# Mutating a minibinder against a DUF4440 domain-containing protein

The target is a metazoan DUF4440 domain-containing protein.

Target sequence: MSTLKDEIEACNVKFMAAFDKGDMAALSLCYSEDCKLMPTGAGVMEGREAVPKIFQSVRDAGATKVVLRTVEVGPMGGGDVVYERGSYTFYKGDGSTFDDGKYVVIWKRIGGQLYLYTDIFNTNGSQ

Starting binder sequence: GESESLTEFEIYLFFKIAREIQKIPDPEERKEKAKELAKKFLEFQKKNGVYDKKALEELKKILFGQ

Predicted structure:
Amino acid sequence: MSTLKDEIEACNVKFMAAFDKGDMAALSLCYSEDCKLMPTGAGVMEGREAVPKIFQSVRDAGATKVVLRTVEVGPMGGGDVVYERGSYTFYKGDGSTFDDGKYVVIWKRIGGQLYLYTDIFNTNGSQ
Amino acid sequence: GESESLTEFEIYLFFKIAREIQKIPDPEERKEKAKELAKKFLEFQKKNGVYDKKALEELKKILFGQ
Repeated sequence: MSTLKDEIEACNVKFMAAFDKGDMAALSLCYSEDCKLMPTGAGVMEGREAVPKIFQSVRDAGATKVVLRTVEVGPMGGGDVVYERGSYTFYKGDGSTFDDGKYVVIWKRIGGQLYLYTDIFNTNGSQ
Repeated sequence: GESESLTEFEIYLFFKIAREIQKIPDPEERKEKAKELAKKFLEFQKKNGVYDKKALEELKKILFGQ
């Protein structure tokens, strides 16, 4: 029987694969239609259409790979909402670090499938 | 708005890269990369209608040590 953390990590594998391929359509489908994204240094961006804009900008700046490391996962309310806290590393094409940081995200189970609903991520480095 | 927030994120990325360029040990490579980034930033400002003289001056200070 897989744990909630296992389920979240499986979702993150899909996210990482989509980012690594530059497949913004697949990456966007990791998010709910009404998601909210809050990347380092910026205000809130709303909607699935923000996803490719943010992550293509990260790729255009030099990142070609992402590793996500889930630290903490727990259900909220009846379990249809799930929080995750973790860390990320974006890598350049030469294998060096582009950026590392931490995130808190809220997942929603919609029709049995988990989608990223609220996503804040913040660099460990200087802003 | 959405375009304003994306612009903020892109400016953050420019400044991040500028700080990384300053860590390049080889002065010729550092100078070449700095000139390239400054050119991209000016084109970004033109494209997005973001003509913030203060941001340009701050970026130049990071890139050129002034």

All structures and binding outcomes here are computational predictions, and none has been measured.

Round 1. The first mutation is E2N, near the start of the binder's first helix, where the glutamate sits close to another negative charge, the target's E49. For the binder carrying E2N, association with the target is predicted to be favored over the starting design. The new asparagine rests against the target's M45 and hydrogen-bonds to the backbone of E46. A neutral amide probably helps in two ways, relieving the repulsion while offering a hydrogen-bond donor that the carboxylate lacks. This design becomes the baseline, the best so far, on which the next mutation is made.

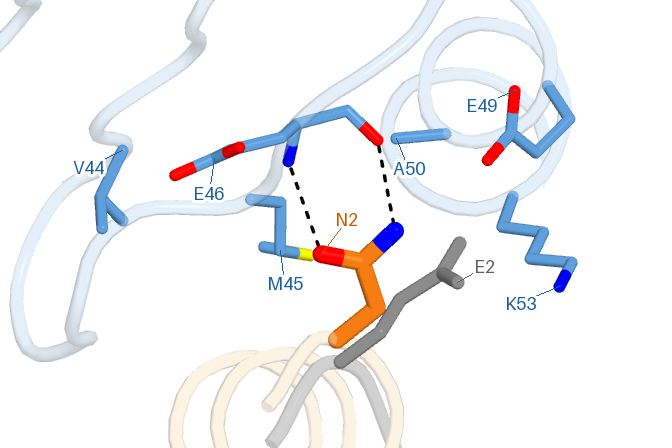
E2N near the target's M45, E46 and E49, with the old side chain in gray, the new one in orange and target residues in blue. Here and below, any dashes link polar atoms that lie close in one sampled model; a bond that most other predictions lack is treated as absent in the text.

Round 2. One turn along the helix comes S5A. The serine lies against G43 and M45 in a target loop and hydrogen-bonds to the backbone of G43 and V44. Introduced into the baseline, S5A produces no net change in predicted binding. Alanine keeps the close fit to G43 and M45 but loses the hydrogen bonds. Such bonds may be worth little overall, since the same groups can bond to water when the proteins are apart. The baseline keeps S5.

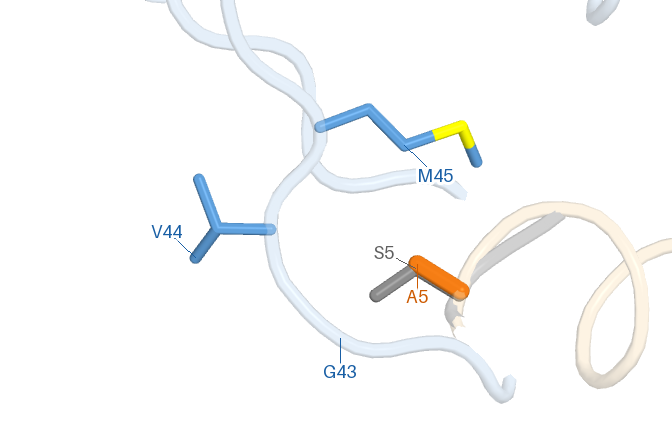
S5A beside the target's G43, V44 and M45.

Round 3. Here E8Q/I17V/E20Q is examined, all in the first helix. E8 touches the target's A42 and hydrogen-bonds to the backbone of G43, I17 touches A61, and E20 forms a salt bridge with K92. Predicted binding is enhanced by the combination. Q8 keeps the glutamate's contacts, V17 reaches the target's F98 as well as A61, and Q20 trades the salt bridge for contact with F98 and a hydrogen bond to its backbone. Nearby, the binder's L13 picks up the target's V58, and K16 exchanges its bond to the F98 backbone for a salt bridge with D99, while R19 loses a bond to the S126 backbone. A better fit around F98 or the removal of two negative charges could explain the gain, but no single mutation can be credited. All three enter the baseline.

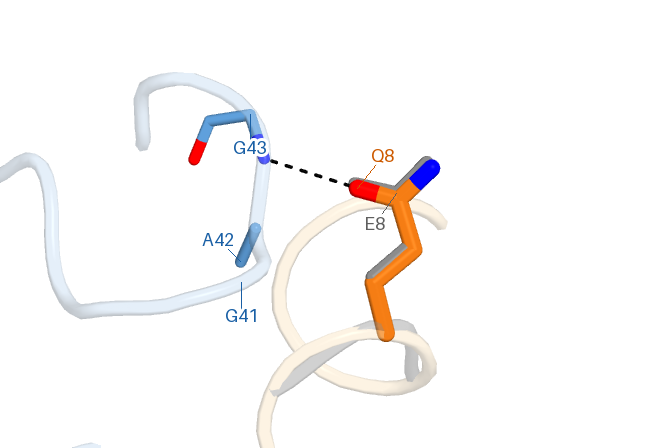
E8Q beside the target's G41, A42 and G43.

Round 4. S5A is tried on the updated baseline, where the serine still touches the target's G43 and M45 and bonds to the backbone of G43 and V44. The thing to know about S5A is that, in the prediction, it leaves the strength of the interaction alone. Alanine again keeps the packing without the hydrogen bonds. Farther along the binder, K23 gains a bond to the backbone of the target's Q127 and R19 loses contact with that residue. A small side chain seems sufficient at position 5, and the baseline is unchanged.

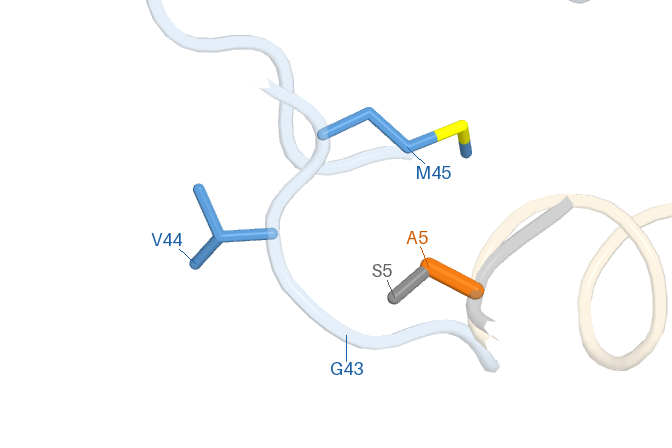
S5A with the target's loop residues G43 to M45.

Round 5. R19N alters a first-helix arginine that leans against Q127, the last residue of the target chain. For the binder carrying R19N, predicted association is on par with the baseline. The shorter asparagine only grazes Q127, and the binder's F9 gains a contact with the target's F121. Chain ends are often mobile, which may be why loosening a contact with one costs so little. R19 stays.

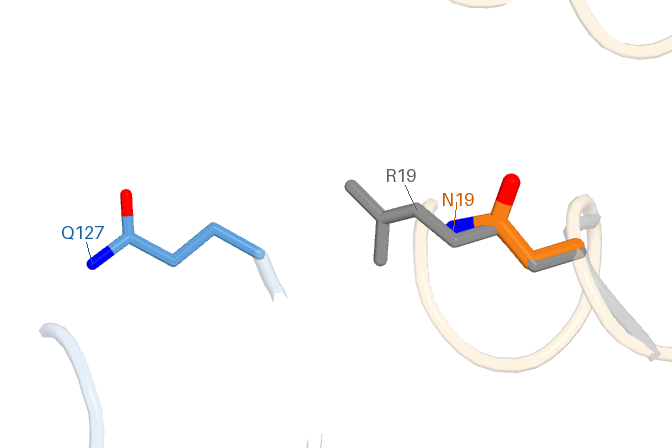
R19N near the target's Q127.

Round 6. Y12T/K16L/K23V changes three positions along the first helix. Y12 lies against the target's T40, K16 runs alongside F98 and D99 and forms a salt bridge with the latter, and K23 just brushes Q127. Introduced into the baseline, these mutations produce a loss in predicted binding. T12 still touches T40, but L16 makes only glancing contact with D99 and T123, and V23 has no steady partner. The binder's V17 also loses the target's A61, although F9 gains F121 and R19 gains S126. Leucine cannot pair with an aspartate, so the missing salt bridge is a plausible cause. Shrinking the ring at position 12 could matter too, and this round cannot separate the effects. The set is dropped.

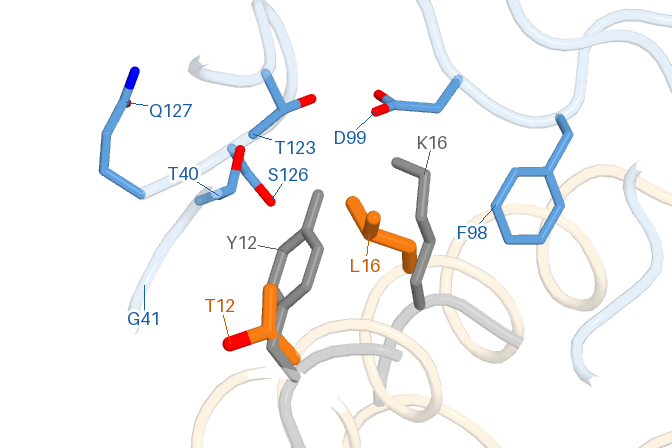
Y12T and K16L with target residues including T40, F98, D99 and T123.

Round 7. Here Q8L/F9H/L13I is examined. Q8 touches the target's A42 and bonds to the G43 backbone, F9 nestles against P39, I54 and V58, and L13 meets S57, V58, A61 and F98. Predicted binding is greatly diminished by this trio. L8 loses the hydrogen bond and merely skims the loop from G41 to G43. H9 keeps P39 and I54 and hydrogen-bonds to S57 and the I54 backbone, but lets go of V58, while I13 retains only F98. The binder's E10 and V17 also lose their holds on the target's S57 and A61, respectively. The likely lesson is that new hydrogen bonds do not make up for a disrupted hydrophobic patch. Histidine is more polar than phenylalanine, and isoleucine branches closer to the backbone than leucine, so it fills space differently. The blame cannot be divided among the three, and none is kept.

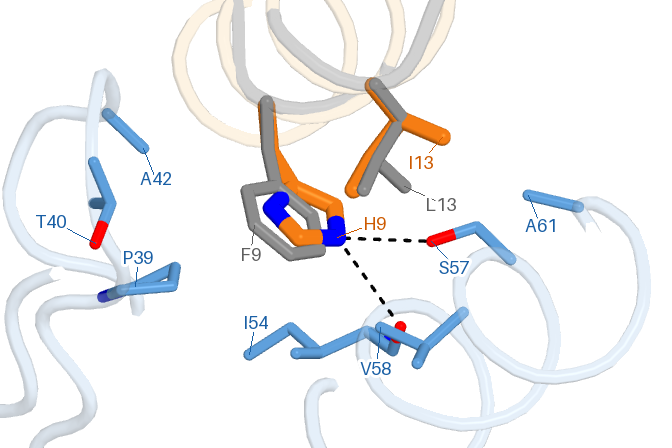
F9H and L13I facing target residues including P39, I54, S57, V58 and A61.

Round 8. Q20M replaces the first-helix glutamine that touches the target's F98 and hydrogen-bonds to its backbone. The thing to know about Q20M is that it leaves the predicted interaction about as strong as before. Methionine gives up the hydrogen bond but lies against both K92 and F98, while the binder's R19 slips off Q127. Extra nonpolar contact may offset the lost bond, suggesting that either long, neutral side chain can serve here. The baseline keeps Q20.

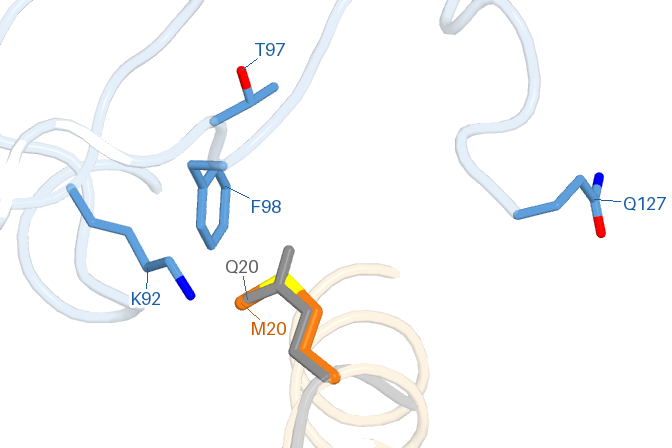
Q20M near the target's K92 and F98.

Round 9. E10L changes a glutamate in the first helix that hydrogen-bonds to S57 on a target helix. For the binder carrying E10L, the computed association is level with the baseline. Leucine hardly reaches S57. Elsewhere, the binder's L13 loses the target's V58 and A61, and R19 loses Q127. The contacts do not explain why these losses cost nothing, though the bond to S57 appears dispensable. E10L is not adopted.

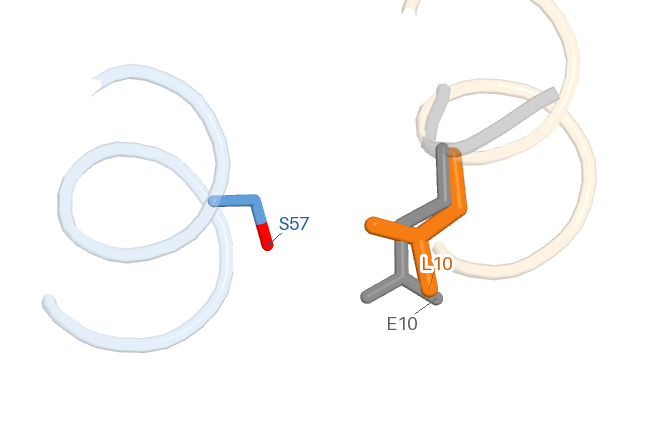
E10L beside the target's S57.

Round 10. L13Y acts on the middle of the first helix, where leucine fits among the target's S57, V58, A61 and F98. Introduced into the baseline, L13Y produces a large loss in predicted binding. Tyrosine still touches V58, A61 and F98 but no longer S57, and the binder's F9 picks up S57 and F121. Those modest shifts do not account for so large a drop. One reasonable inference is that the site suits leucine's shape and accommodates a rigid ring with a polar hydroxyl poorly. Because this mutation is made alone, it shows directly that position 13 is sensitive in the model. L13 stays.

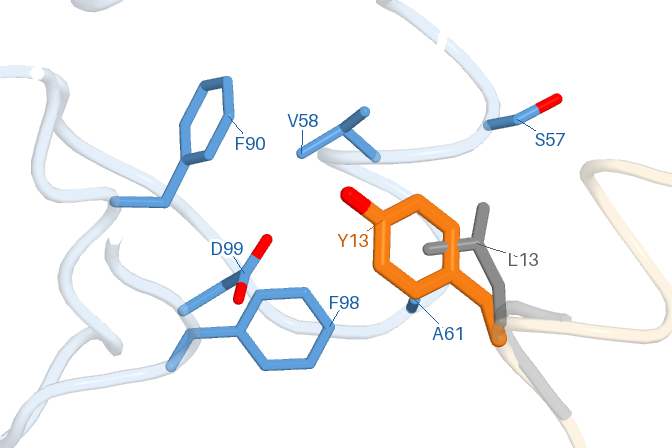
L13Y among target residues including S57, V58, A61 and F98.

Round 11. Here E10K/E58K is examined. E10 hydrogen-bonds to the target's S57, whereas E58, in the binder's third helix, has no steady contact with the target. Predicted binding is enhanced by the pair. K10 lies against S57 and K58 lightly brushes Q127. The binder's Y12 gains the target's Q127, and R19 moves from packing against Q127 to touching S126 and bonding to its backbone, while L13 loses V58. Neither lysine forms a salt bridge, so the benefit may come from the broader shift toward positive charge or from better seating of the target's tail. Since E10L made no difference, simply removing the acid at position 10 is unlikely to be the whole explanation. Neither mutation is tested alone, and both join the baseline.

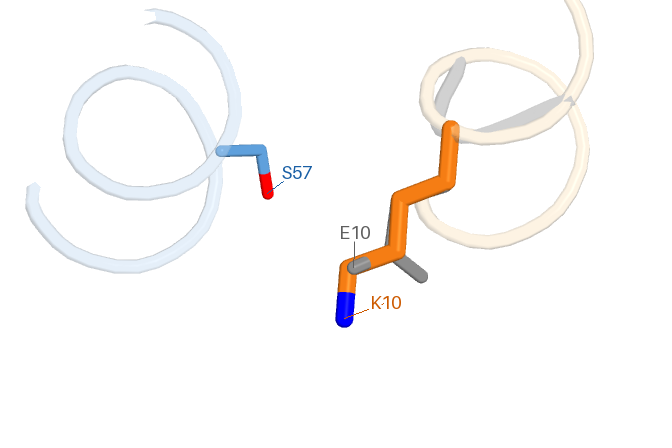
E10K beside the target's S57.

Round 12. Q22A/A38L changes one residue in the binder's first helix and one in its second, neither in steady contact with the target. The thing to know about Q22A/A38L is that it leaves predicted binding where it was. A22 and L38 make no lasting contact either. Both residue types are comfortable in helices, so the binding surface is probably undisturbed. The baseline stands.

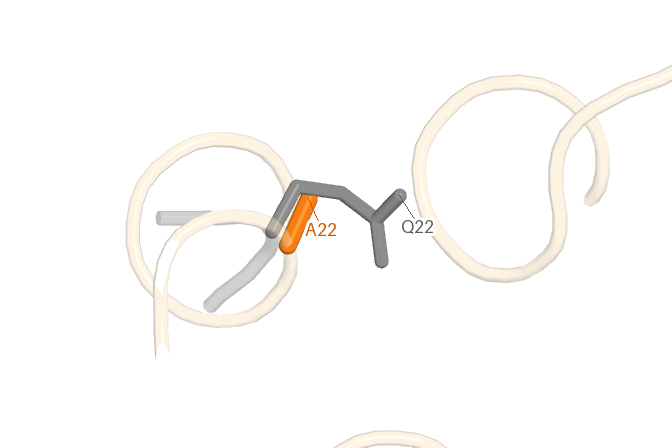
Q22A, with no target residue close enough to be drawn.

Round 13. Y12F/E32K/K35E combines two charge reversals in the second helix, at positions with no steady target contact, with a change to the tyrosine that touches the target's T40, T123 and Q127. For the binder carrying these mutations, predicted association matches the baseline. F12 keeps all three of those partners, and K32 and E35 gain none. This suggests that the ring does the work at position 12 and the hydroxyl is optional. The two reversals cancel, so they say little about overall charge. Nothing is carried forward.

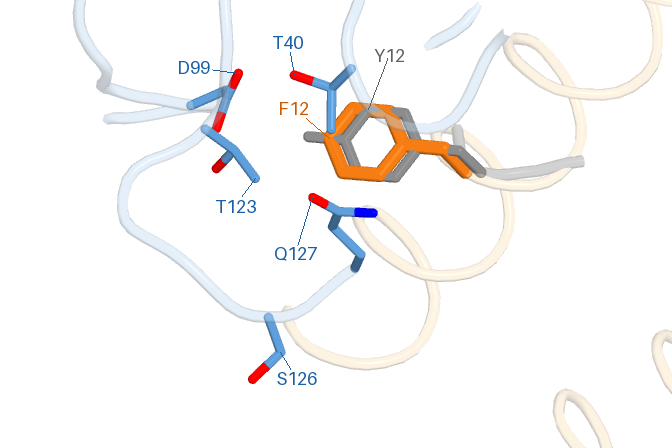
Y12F near target residues including T40, T123 and Q127.

Round 14. S5A/Y51N pairs a change in a binder loop, where Y51 has no steady target partner, with another test of the serine that bonds to the backbone of the target's G43 and V44 and touches G43 and M45. Introduced into the baseline, the pair produces no net change in expected binding. A5 keeps its packing without the hydrogen bonds, and N51 stays clear of the target, so the loop position probably contributes little. Neither is retained.

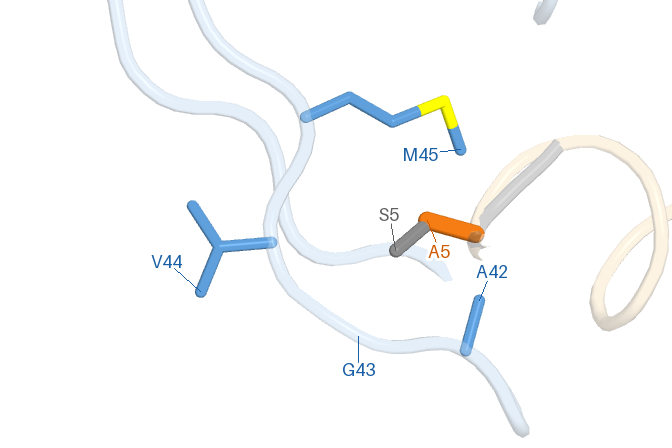
S5A alongside the target's A42, G43, V44 and M45.

Round 15. Here L6K is examined. This first-helix leucine rests against the target's M45 and K53. Predicted binding is diminished by the mutation. K6 still touches K53 but loses M45. The likely cost is twofold: a nonpolar contact with methionine disappears, and a positive charge arrives next to a target lysine. Compare round 11, where adding lysines accompanies a predicted gain, and it seems that their placement matters. The baseline keeps L6.

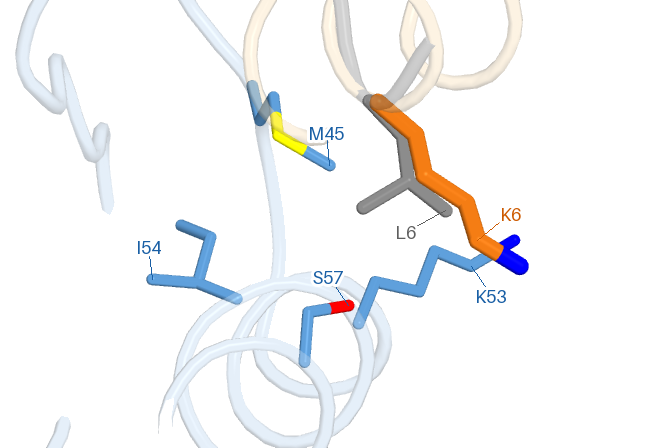
L6K near target residues including M45 and K53.

Round 16. S5A/Q22A brings together two first-helix mutations seen earlier. S5 has its usual packing and backbone hydrogen bonds along the target's G43 to M45, and Q22 has no steady partner. The thing to know about this combination is that it leaves the modelled binding strength alone. A5 touches G43 and M45, and A22 remains out of contact. As before, the small alanine seems to preserve the fit that matters, and the baseline does not change.

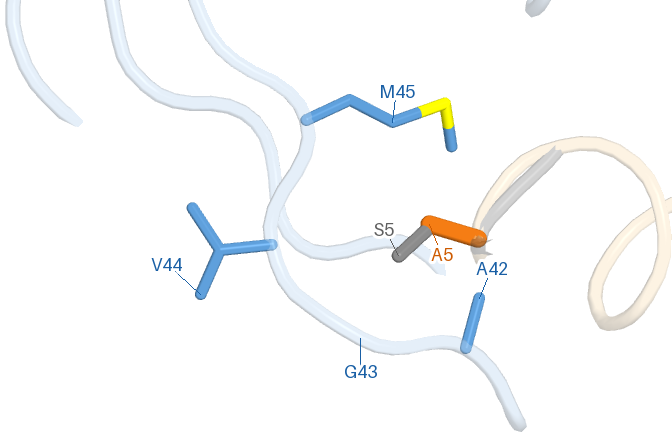
S5A next to the target's loop from A42 to M45.

Round 17. R30K falls in the binder's second helix, at an arginine with no lasting target contact. For the binder carrying R30K, association is predicted to be on par with the baseline. Lysine makes no steady contact either, and keeping the same charge away from the interface presumably gives the target little to respond to. R30 stays.

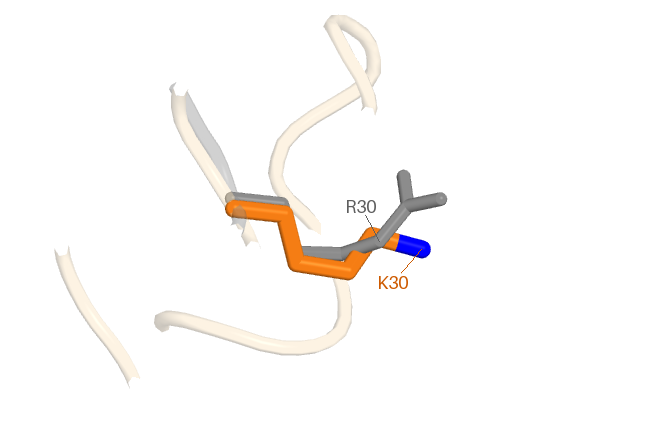
R30K, with no target residue near enough to appear.

Round 18. S5A/I11T/F15M changes three first-helix residues. S5 packs and hydrogen-bonds along the target's G43 to M45, I11 has no steady target contact, and F15 only grazes Q127. Introduced into the baseline, the set produces no net change in predicted binding. A5 again keeps just the packing, T11 stays out of contact, and M15 brushes Q127 much as phenylalanine does. Positions 11 and 15 seem peripheral to binding, although this says little about their role in the binder's own stability. The set is not adopted.

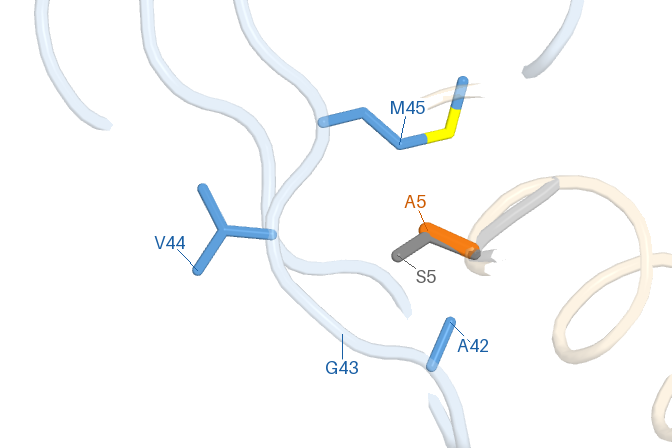
S5A with the target's A42, G43, V44 and M45.

The best design overall is the baseline from round 11, which carries E2N/E8Q/E10K/I17V/E20Q/E58K. It is predicted to bind far better than the starting design, and its interface is modelled with confidence.

Final binder sequence: GNSESLTQFKIYLFFKVARQIQKIPDPEERKEKAKELAKKFLEFQKKNGVYDKKALEKLKKILFGQ

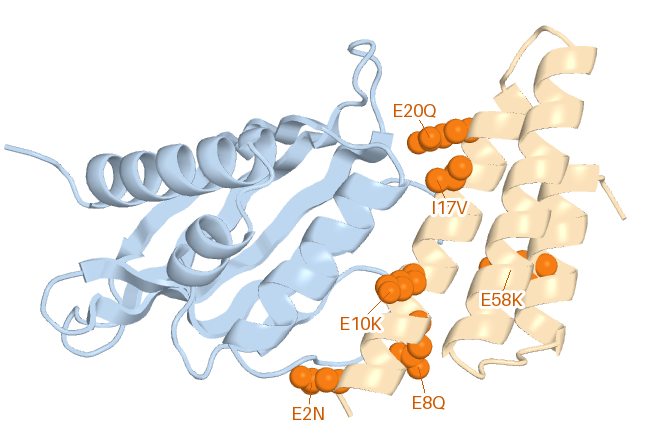
The final complex, with the target in pale blue, the binder in pale orange and the side chains that differ from the start as orange spheres.

The predictions favor a binder that presents one helical face to this target, with a nonpolar center. L6 covers the target's M45 and K53, F9 meets P39, I54 and V58, and L13 fits against S57, A61 and F98, with V17 extending the patch at A61. Lysine at position 6 and tyrosine at position 13 are each disfavored on their own. Histidine at 9 and isoleucine at 13 also deserve caution, though they are tested only together and alongside Q8L.

Around that center, the predictions favor a neutral amide at position 2, where the final asparagine hydrogen-bonds to the target's E49 and the E46 backbone and where an acid is best avoided. Position 5 takes serine or alanine, position 12 either tyrosine or phenylalanine, and position 20 glutamine or methionine against the target's F98. Q8, bonded to the target's G43 backbone, and K16, paired with D99, are worth keeping, although the evidence for both comes from combined mutations. R19 bonds to the target's tail but appears replaceable. Finally, every predicted gain involves replacing glutamate with a neutral or positive residue, so the predictions lean toward a less acidic binder, provided its nonpolar contacts stay intact.